# Nanobody recognition of an HTH cro/C1-type domain-containing protein

The surface covered by this nanobody was a largely helical face of its target, an HTH cro/C1-type domain-containing protein. Aromatic and aliphatic side chains lay there among charged ones, beside a short polar loop.

Target sequence: MTYTIELLNMVKAKYDLASDYQLSKKLGVSTSRVSNWMKEKSSMDWDMAFQVADLLGMDDQKVVYGLLEDKYENPRLINVLSEGRTA

Starting nanobody: QVQLVETGGGLVQPGGSLRLSCTASGYFDSSSSYNWVRQAPGKGLEWLSGIFEARGKIYYVDSVKGRFTISRDNAKNTLYLQMNSLQPDDTAVYFCARELTSDDGLTYIYWGQGTQVTVSS

The predicted pose of the binder on its target:
Amino acid sequence: MTYTIELLNMVKAKYDLASDYQLSKKLGVSTSRVSNWMKEKSSMDWDMAFQVADLLGMDDQKVVYGLLEDKYENPRLINVLSEGRTA
Amino acid sequence: QVQLVETGGGLVQPGGSLRLSCTASGYFDSSSSYNWVRQAPGKGLEWLSGIFEARGKIYYVDSVKGRFTISRDNAKNTLYLQMNSLQPDDTAVYFCARELTSDDGLTYIYWGQGTQVTVSS
Repeated sequence: MTYTIELLNMVKAKYDLASDYQLSKKLGVSTSRVSNWMKEKSSMDWDMAFQVADLLGMDDQKVVYGLLEDKYENPRLINVLSEGRTA
Repeated sequence: QVQLVETGGGLVQPGGSLRLSCTASGYFDSSSSYNWVRQAPGKGLEWLSGIFEARGKIYYVDSVKGRFTISRDNAKNTLYLQMNSLQPDDTAVYFCARELTSDDGLTYIYWGQGTQVTVSS
């Protein structure tokens, strides 16, 4: 489970959201964005990450470190369109 | 498509300083994040510092706070890492990385080829 999914599940729990659709409405993003995160096709972008930190009342440094593990320690999440990339 | 080129690496003595540069070519977009990452010999990637444009915030990993400074010159489309008080365990290949979100909502990270920093007496 990615840290992105952990954060999204925490938002769903805090705001009593029963579905990924309700989550997409809460976050103000498309359902395809939420689907890609939940399917581990990408990690949460930084603008959304800081908004989620605010929603959860979390220290934004903690959120940054957690998402950096998604982005830099999971090559599956970071190699979709890379050029000249090293693993 | 974005291309990133790191320069400024080299051999330096313990306690020394280096300034790394990362010049972006191709299309440039101020909505992204800009990061420095390193890989020591035989080790995984370690994120060091980043500029996050959405909030105008800068973060550092604890091990480099006070020693490394990230900055950016928008006119030159260049990201910098000023590294002071270098020690042998700072020896690594240093990469800049640019994170973008596409119109279809996927997040991508583009890497440069890296620049070698060696701290040795």

All structures and binding effects here are model predictions, and experiments might show otherwise. Numbering is sequential along each chain and follows no antibody scheme. Every replacement was made in the binder, on the best design so far, called the parent sequence, and was carried forward only where stated.

## Trial 1: p.Phe52Thr, p.Tyr59Asn, p.Thr107Arg, p.Tyr108Leu

In CDR2, Phe52 lay against target Trp46 and Phe50, and Tyr59 against target Phe50, Asp60, Gln61 and Val64. In CDR3, Thr107 hydrogen-bonded to the target's Ser43 backbone, and Tyr108 met its Leu81. Set against the parent sequence, the variant was far inferior in predicted binding. No reliable pose emerged; losing aromatic surface may have contributed.

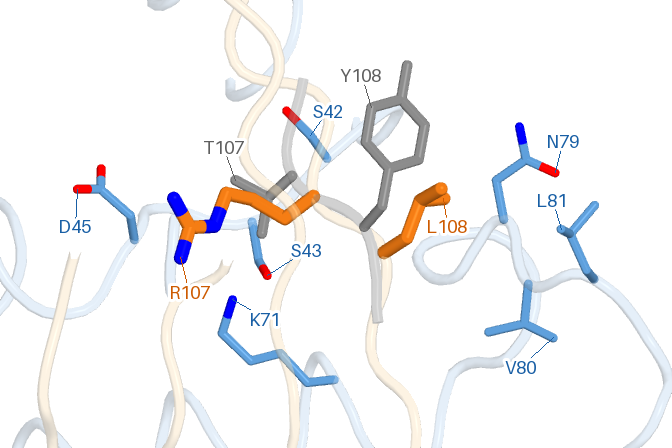
Replacements p.Thr107Arg and p.Tyr108Leu near target Ser43 and Leu81, with old side chains gray, new ones orange and target residues blue. In every panel, a dashed line is a polar contact in that particular model; some don't hold up in repeat predictions, and the text doesn't count them.

## Trial 2: p.Ile109Val

Ile109 of CDR3 rested on target Tyr72 and Ile78. Modelled binding strength seemed about level with the parent's. Valine only grazed target Leu77, suggesting that the isoleucine contacts were dispensable.

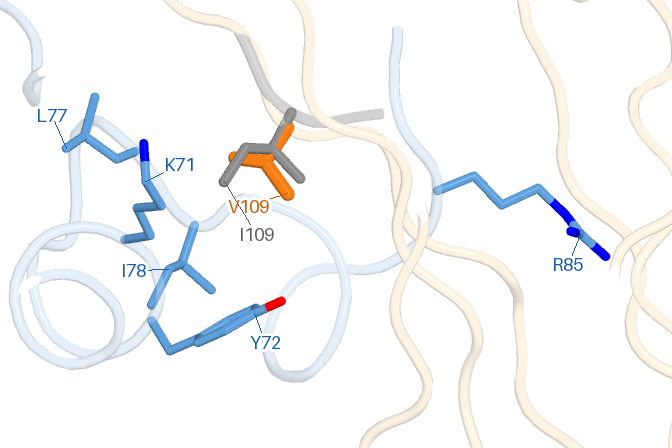
Replacement p.Ile109Val beside target Tyr72, Leu77 and Ile78.

## Trial 3: p.Ser33Glu

Ser33 of CDR1 hydrogen-bonded to target Trp46. Assessed against the parent, computed binding was judged roughly equivalent. Glutamate bonded to the backbone of target Trp46 and Asp47, but repulsion from target Asp45 perhaps offset this.

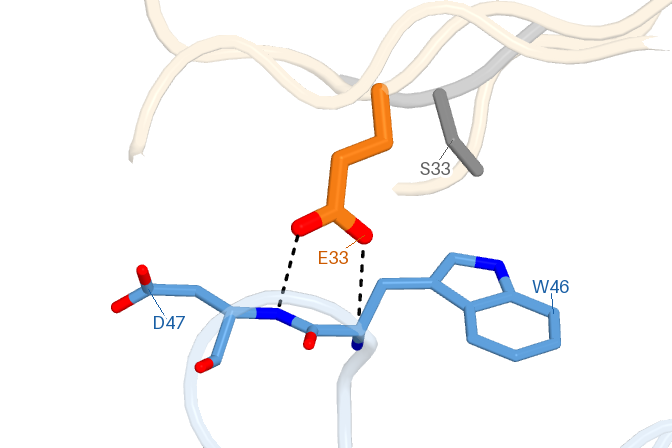
Replacement p.Ser33Glu with target Trp46 and Asp47.

## Trial 4: p.Glu99Pro

Glu99 of CDR3 formed a hydrogen bond with target Trp46 and a salt bridge with target Lys71. Compared with the parent, predicted binding was far inferior. The pose was uncertain, but proline can supply neither side-chain interaction, a likely reason.

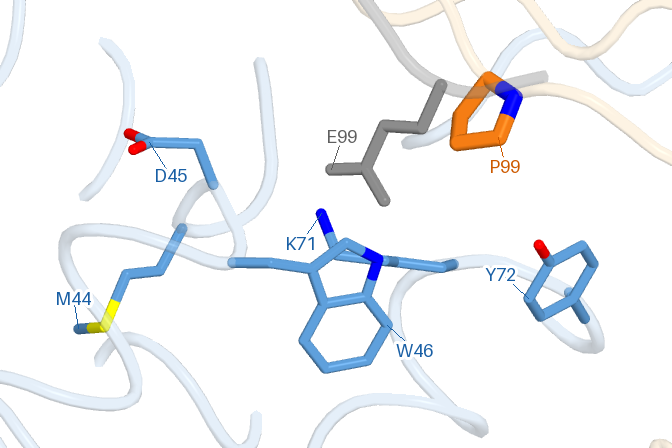
Replacement p.Glu99Pro near target Asp45, Trp46 and Lys71.

## Trial 5: p.Ala54Glu

Ala54 of CDR2 touched target Asp47. Predicted binding strength seemed higher than the parent's, and the variant became the parent sequence. Glutamate itself made no lasting contact. The binder shifted, bringing its Asn35 and Trp47 onto target Trp46 and its Leu45 onto target Tyr72, while other framework contacts lapsed. Any benefit was probably indirect.

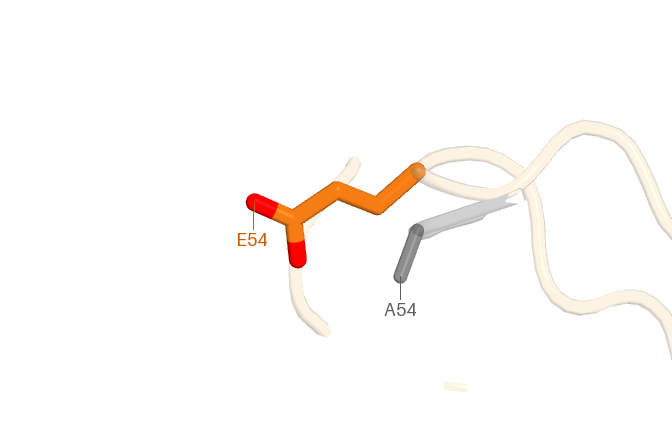
Replacement p.Ala54Glu, with the old binder laid onto the new pose and no target residue close enough to draw.

## Trial 6: p.Thr107Tyr

Thr107 now hydrogen-bonded to the target loop at Ser42 and Ser43 and touched its Asp45. Weighed against the parent, modelled binding was judged worse. Tyrosine gained a hydrogen bond to target Lys71 but lost those to the loop, apparently a poor exchange.

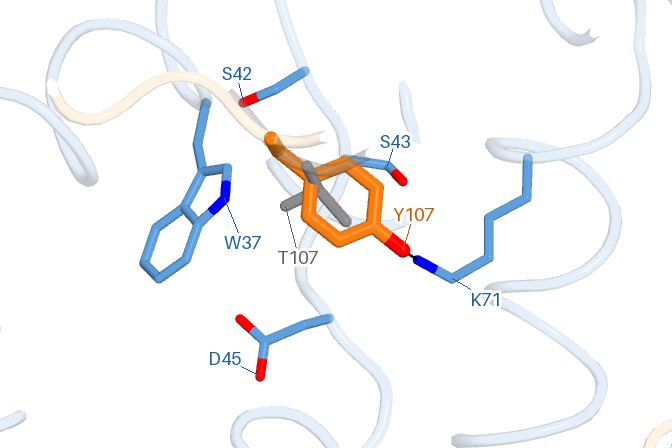
Replacement p.Thr107Tyr among target Ser42, Ser43, Asp45 and Lys71.

## Trial 7: p.Arg55Tyr, p.Glu99Gly, p.Gly105Ala, p.Tyr110Arg

Binder Arg55 and Glu99 formed salt bridges with target Asp47 and Lys71, respectively. In CDR3, the Gly105 backbone bonded to target Asn36, and Tyr110 touched target Leu81. Beside the parent, the variant was far inferior in computed binding. It had no dependable pose, plausibly because both salt bridges were removed.

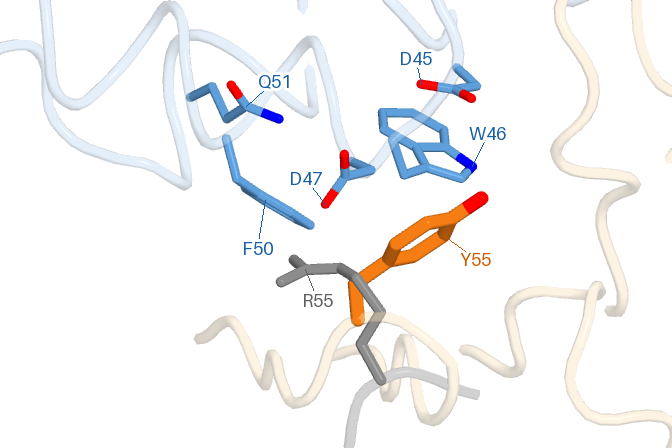
Replacement p.Arg55Tyr near target Asp47 and Gln51.

## Trial 8: p.Phe28Thr, p.Phe52Met, p.Arg55Gly, p.Tyr108Arg

Binder Phe52 covered target Trp46, Asp47 and Phe50, while Arg55 engaged target Asp47 and Gln51. Phe28 of CDR1 had no stable partner, and Tyr108 skimmed target Val80. Predicted binding strength seemed far lower than the parent's. Without a trustworthy pose, contacts could not explain the result.

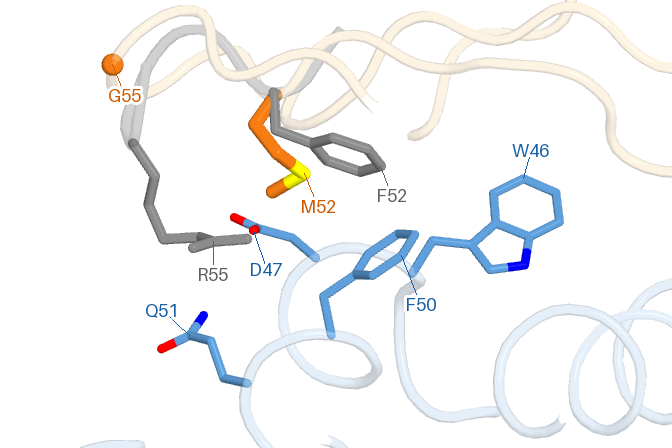
Replacements p.Phe52Met and p.Arg55Gly, laid onto the earlier design's pose, near target Trp46, Asp47, Phe50 and Gln51.

## Trial 9: p.Thr107Ala

Binder Thr107 held the target loop at Ser42, Ser43 and Asp45. Assessed against the parent, computed binding was judged worse. Alanine made only glancing contacts in a shifted pose, suggesting that threonine helped seat CDR3 on this loop.

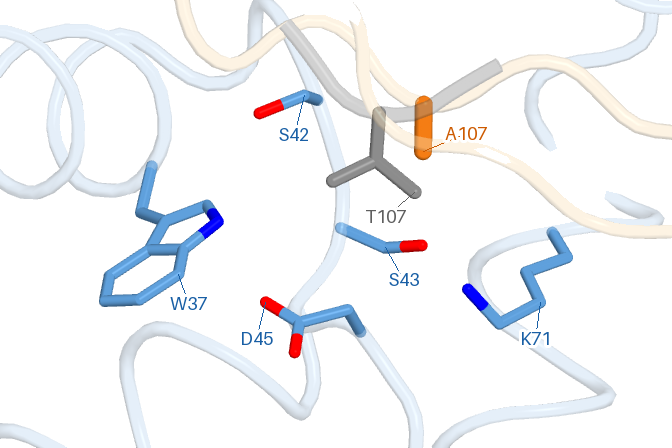
Replacement p.Thr107Ala beside target Ser42, Ser43 and Asp45.

## Trial 10: p.Thr101Ala

Thr101 of CDR3 leaned on target Arg33. Set against the parent, the variant showed inferior predicted binding. Alanine lost that contact and merely brushed target Asp45 as the binder moved; it was probably too short.

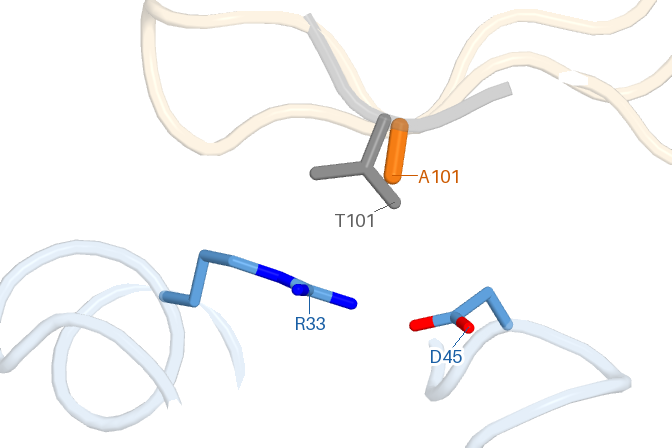
Replacement p.Thr101Ala with target Arg33 and Asp45.

## Trial 11: p.Glu99Met

Binder Glu99 lay against target Asp45 and Trp46, bonded to the latter's backbone and paired with target Lys71. Modelled binding strength seemed far below the parent's. No pose could be assigned reliably. Methionine has similar length, so the missing carboxylate was the likely cause.

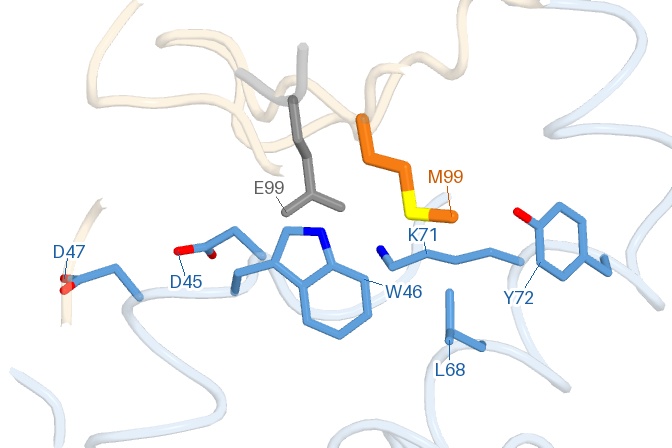
Replacement p.Glu99Met near target Asp45, Trp46 and Lys71.

## Trial 12: p.Leu106Glu

Leu106 of CDR3 rested against target Asn36 and Lys41. Weighed against the parent, predicted binding was judged worse. Glutamate instead paired with target Arg76, and the shifted pose put binder Glu54 near the like-charged target Asp47. The new salt bridge apparently did not repay the lost packing.

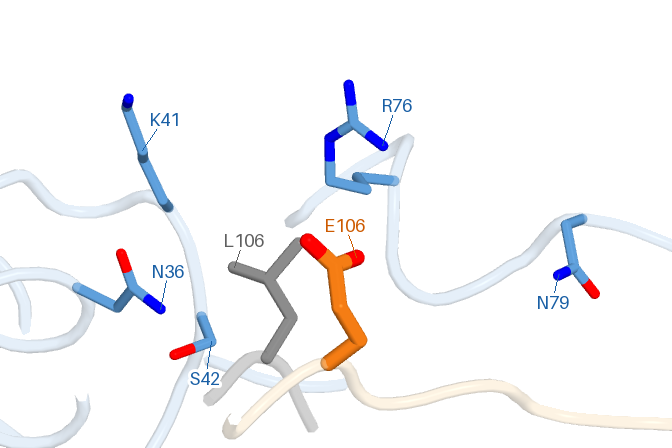
Replacement p.Leu106Glu among target Asn36, Lys41 and Arg76.

## Trial 13: p.Phe52Trp, p.Tyr59Phe, p.Thr101Glu, p.Leu106Val

Binder Phe52 and Tyr59 shared the patch around target Phe50, Thr101 met target Arg33, and Leu106 met target Asn36 and Lys41. Compared with the parent, computed binding was far inferior. Although three replacements were chemically conservative, no credible pose emerged, leaving the cause unresolved.

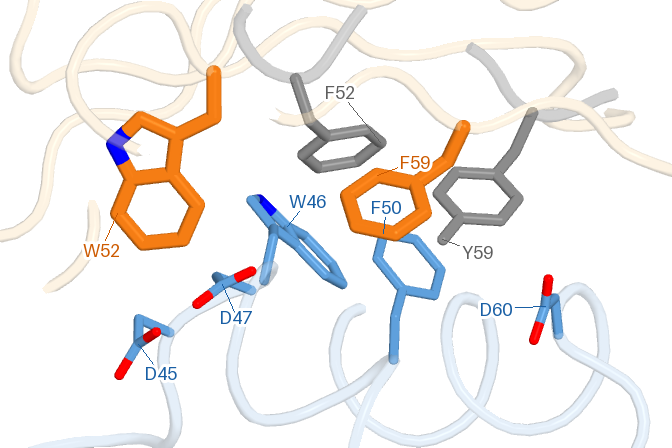
Replacements p.Phe52Trp and p.Tyr59Phe near target Trp46, Phe50 and Asp60.

## Trial 14: p.Thr101Ile

Binder Thr101 lay against target Arg33. Predicted binding strength seemed higher than the parent's, and the replacement was carried forward. Isoleucine kept that contact and also reached target Asp45. Branched like threonine but larger and nonpolar, it probably filled the space more completely, consistent with the alanine result.

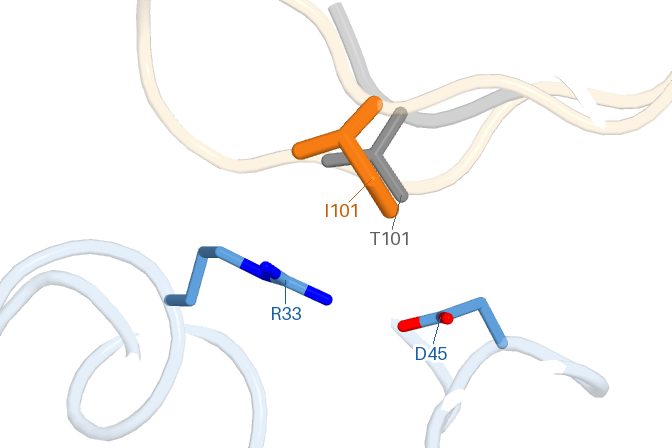
Replacement p.Thr101Ile with target Arg33 and Asp45.

## Trial 15: p.Asp29Ser, p.Phe52Met, p.Tyr108Lys, p.Ile109Asp

Asp29 of CDR1 and Tyr108 of CDR3 lacked stable contacts. Binder Phe52 covered target Trp46, Asp47 and Phe50, while Ile109 touched target Trp46 and Lys71. Assessed against the parent, modelled binding was judged far better, and all four replacements entered the parent sequence.

Met52 kept the phenylalanine's partners, Ser29 remained free, Lys108 grazed target Leu81 and Glu83, and Asp109 met target Leu81. The pose shifted, bringing binder Val37, Tyr59 and Leu106 onto target Tyr72, Asp60 and Val80, respectively. This reseating may explain the gain, but no single replacement could be credited; p.Phe52Met had also belonged to the unfavorable set in trial 8.

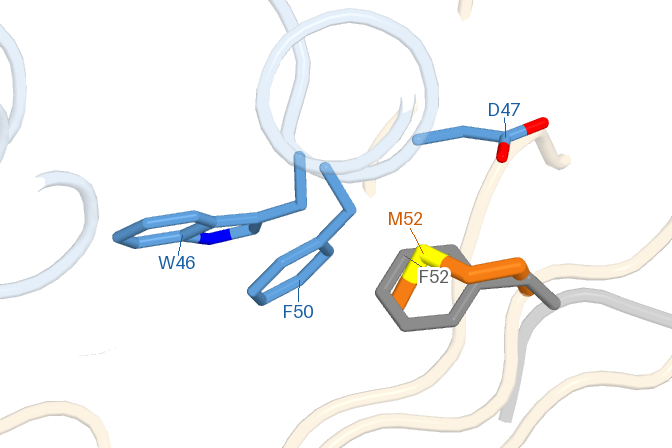
Replacement p.Phe52Met beside target Trp46, Asp47 and Phe50.

## Trial 16: p.Ser32Glu, p.Tyr59Arg, p.Asp104Leu, p.Tyr110Gln

Binder Ser32 skimmed target Asp45 and Asp47, while Tyr59 lay on target Phe50 and Asp60. The Asp104 backbone bonded to target Asn36, and Tyr110 touched target Gly84. Set against the parent, the variant was far inferior in predicted binding. Arg59 paired with target Asp54 and Leu104 kept the backbone bond, but Glu32 and Gln110 found no steady partners. The binder shifted and lost its recent Val37 and Leu106 contacts, possibly undoing the reseating.

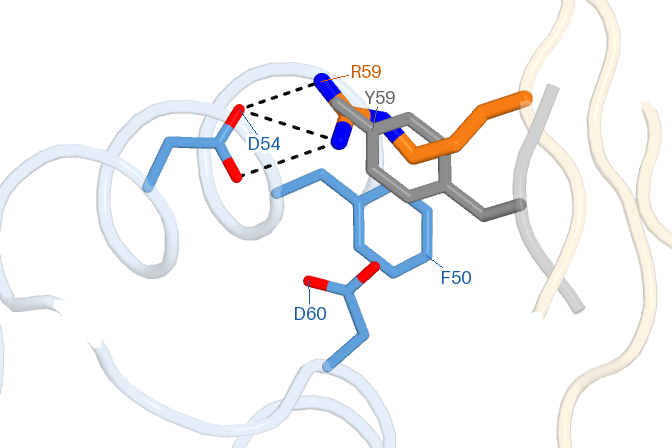
Replacement p.Tyr59Arg among target Phe50, Asp54 and Asp60.

## Trial 17: p.Glu99His

Binder Glu99 still paired with target Lys71 and bonded to the target's Trp46 backbone, close to its acidic Asp45. Computed binding strength seemed far lower than the parent's. In a shifted pose, histidine preserved the packing and backbone bond but not the salt bridge, pointing to that charge pair as the important feature.

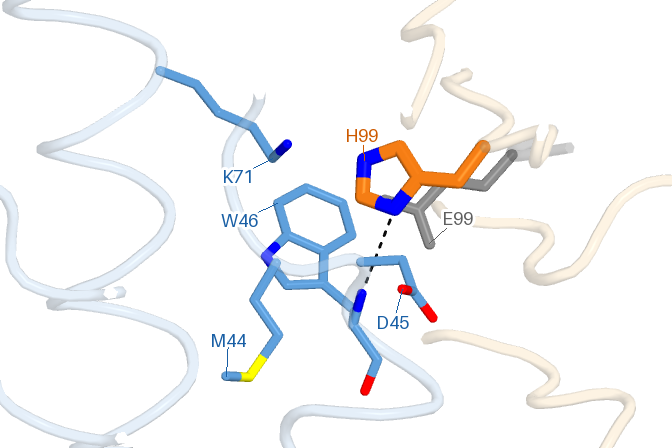
Replacement p.Glu99His near target Asp45, Trp46 and Lys71.

## Trial 18: p.Glu99Ala, p.Ile101Trp, p.Leu106Trp, p.Thr107Asn

These CDR3 residues engaged, in order, target Lys71, Arg33, Asn36 and Ser43, among others. Weighed against the parent, predicted binding was judged far worse. No reliable pose was obtained. Losing the glutamate may have sufficed, though two bulky tryptophans could also have crowded the interface.

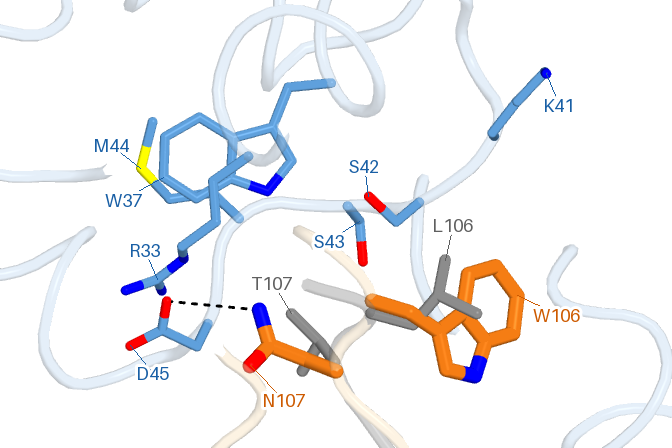
Replacements p.Thr107Asn and p.Leu106Trp near target Lys41, Ser43 and Asp45.

## The resulting design

The best design came from trial 15 and carried p.Asp29Ser, p.Phe52Met, p.Ala54Glu, p.Thr101Ile, p.Tyr108Lys and p.Ile109Asp. It was predicted to bind far better than the starting nanobody, with a confidently modelled interface.

Final sequence: QVQLVETGGGLVQPGGSLRLSCTASGYFSSSSSYNWVRQAPGKGLEWLSGIMEERGKIYYVDSVKGRFTISRDNAKNTLYLQMNSLQPDDTAVYFCARELISDDGLTKDYWGQGTQVTVSS

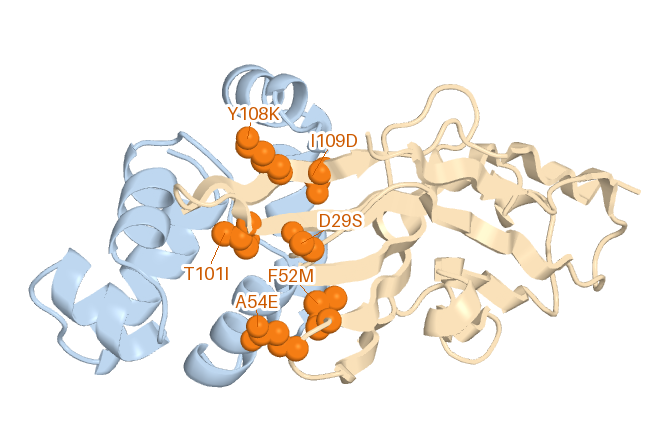
The whole final complex, with the target pale blue, the binder pale orange and side chains that differ from the start as orange spheres.

## What this target wants from a binder

The predictions most clearly favored glutamate at binder position 99, paired with target Lys71 and bonded to the target's Trp46 backbone. Elsewhere in CDR3 they favored a branched nonpolar side chain, isoleucine, at 101 against target Arg33 and Asp45, leucine at 106 against target Asn36, Lys41 and Val80, and a small hydrogen-bonding threonine at 107 against the target's Ser43 backbone.

The target's Trp46 and Phe50 patch was best served by hydrophobic cover from binder Trp47, Met52 and Tyr59, with binder Arg55 pairing with target Asp47 alongside. Framework Val37, Leu45 and Trp111 surrounded target Tyr72. These preferences were less certain, since positions 52, 55 and 59 changed only in combinations, and those framework residues never changed.

The predictions argued against removing the charge at 99, shrinking 101, making 106 acidic, or placing alanine or tyrosine at 107. A new salt bridge or hydrogen bond did not by itself improve predicted binding when established contacts were lost with it.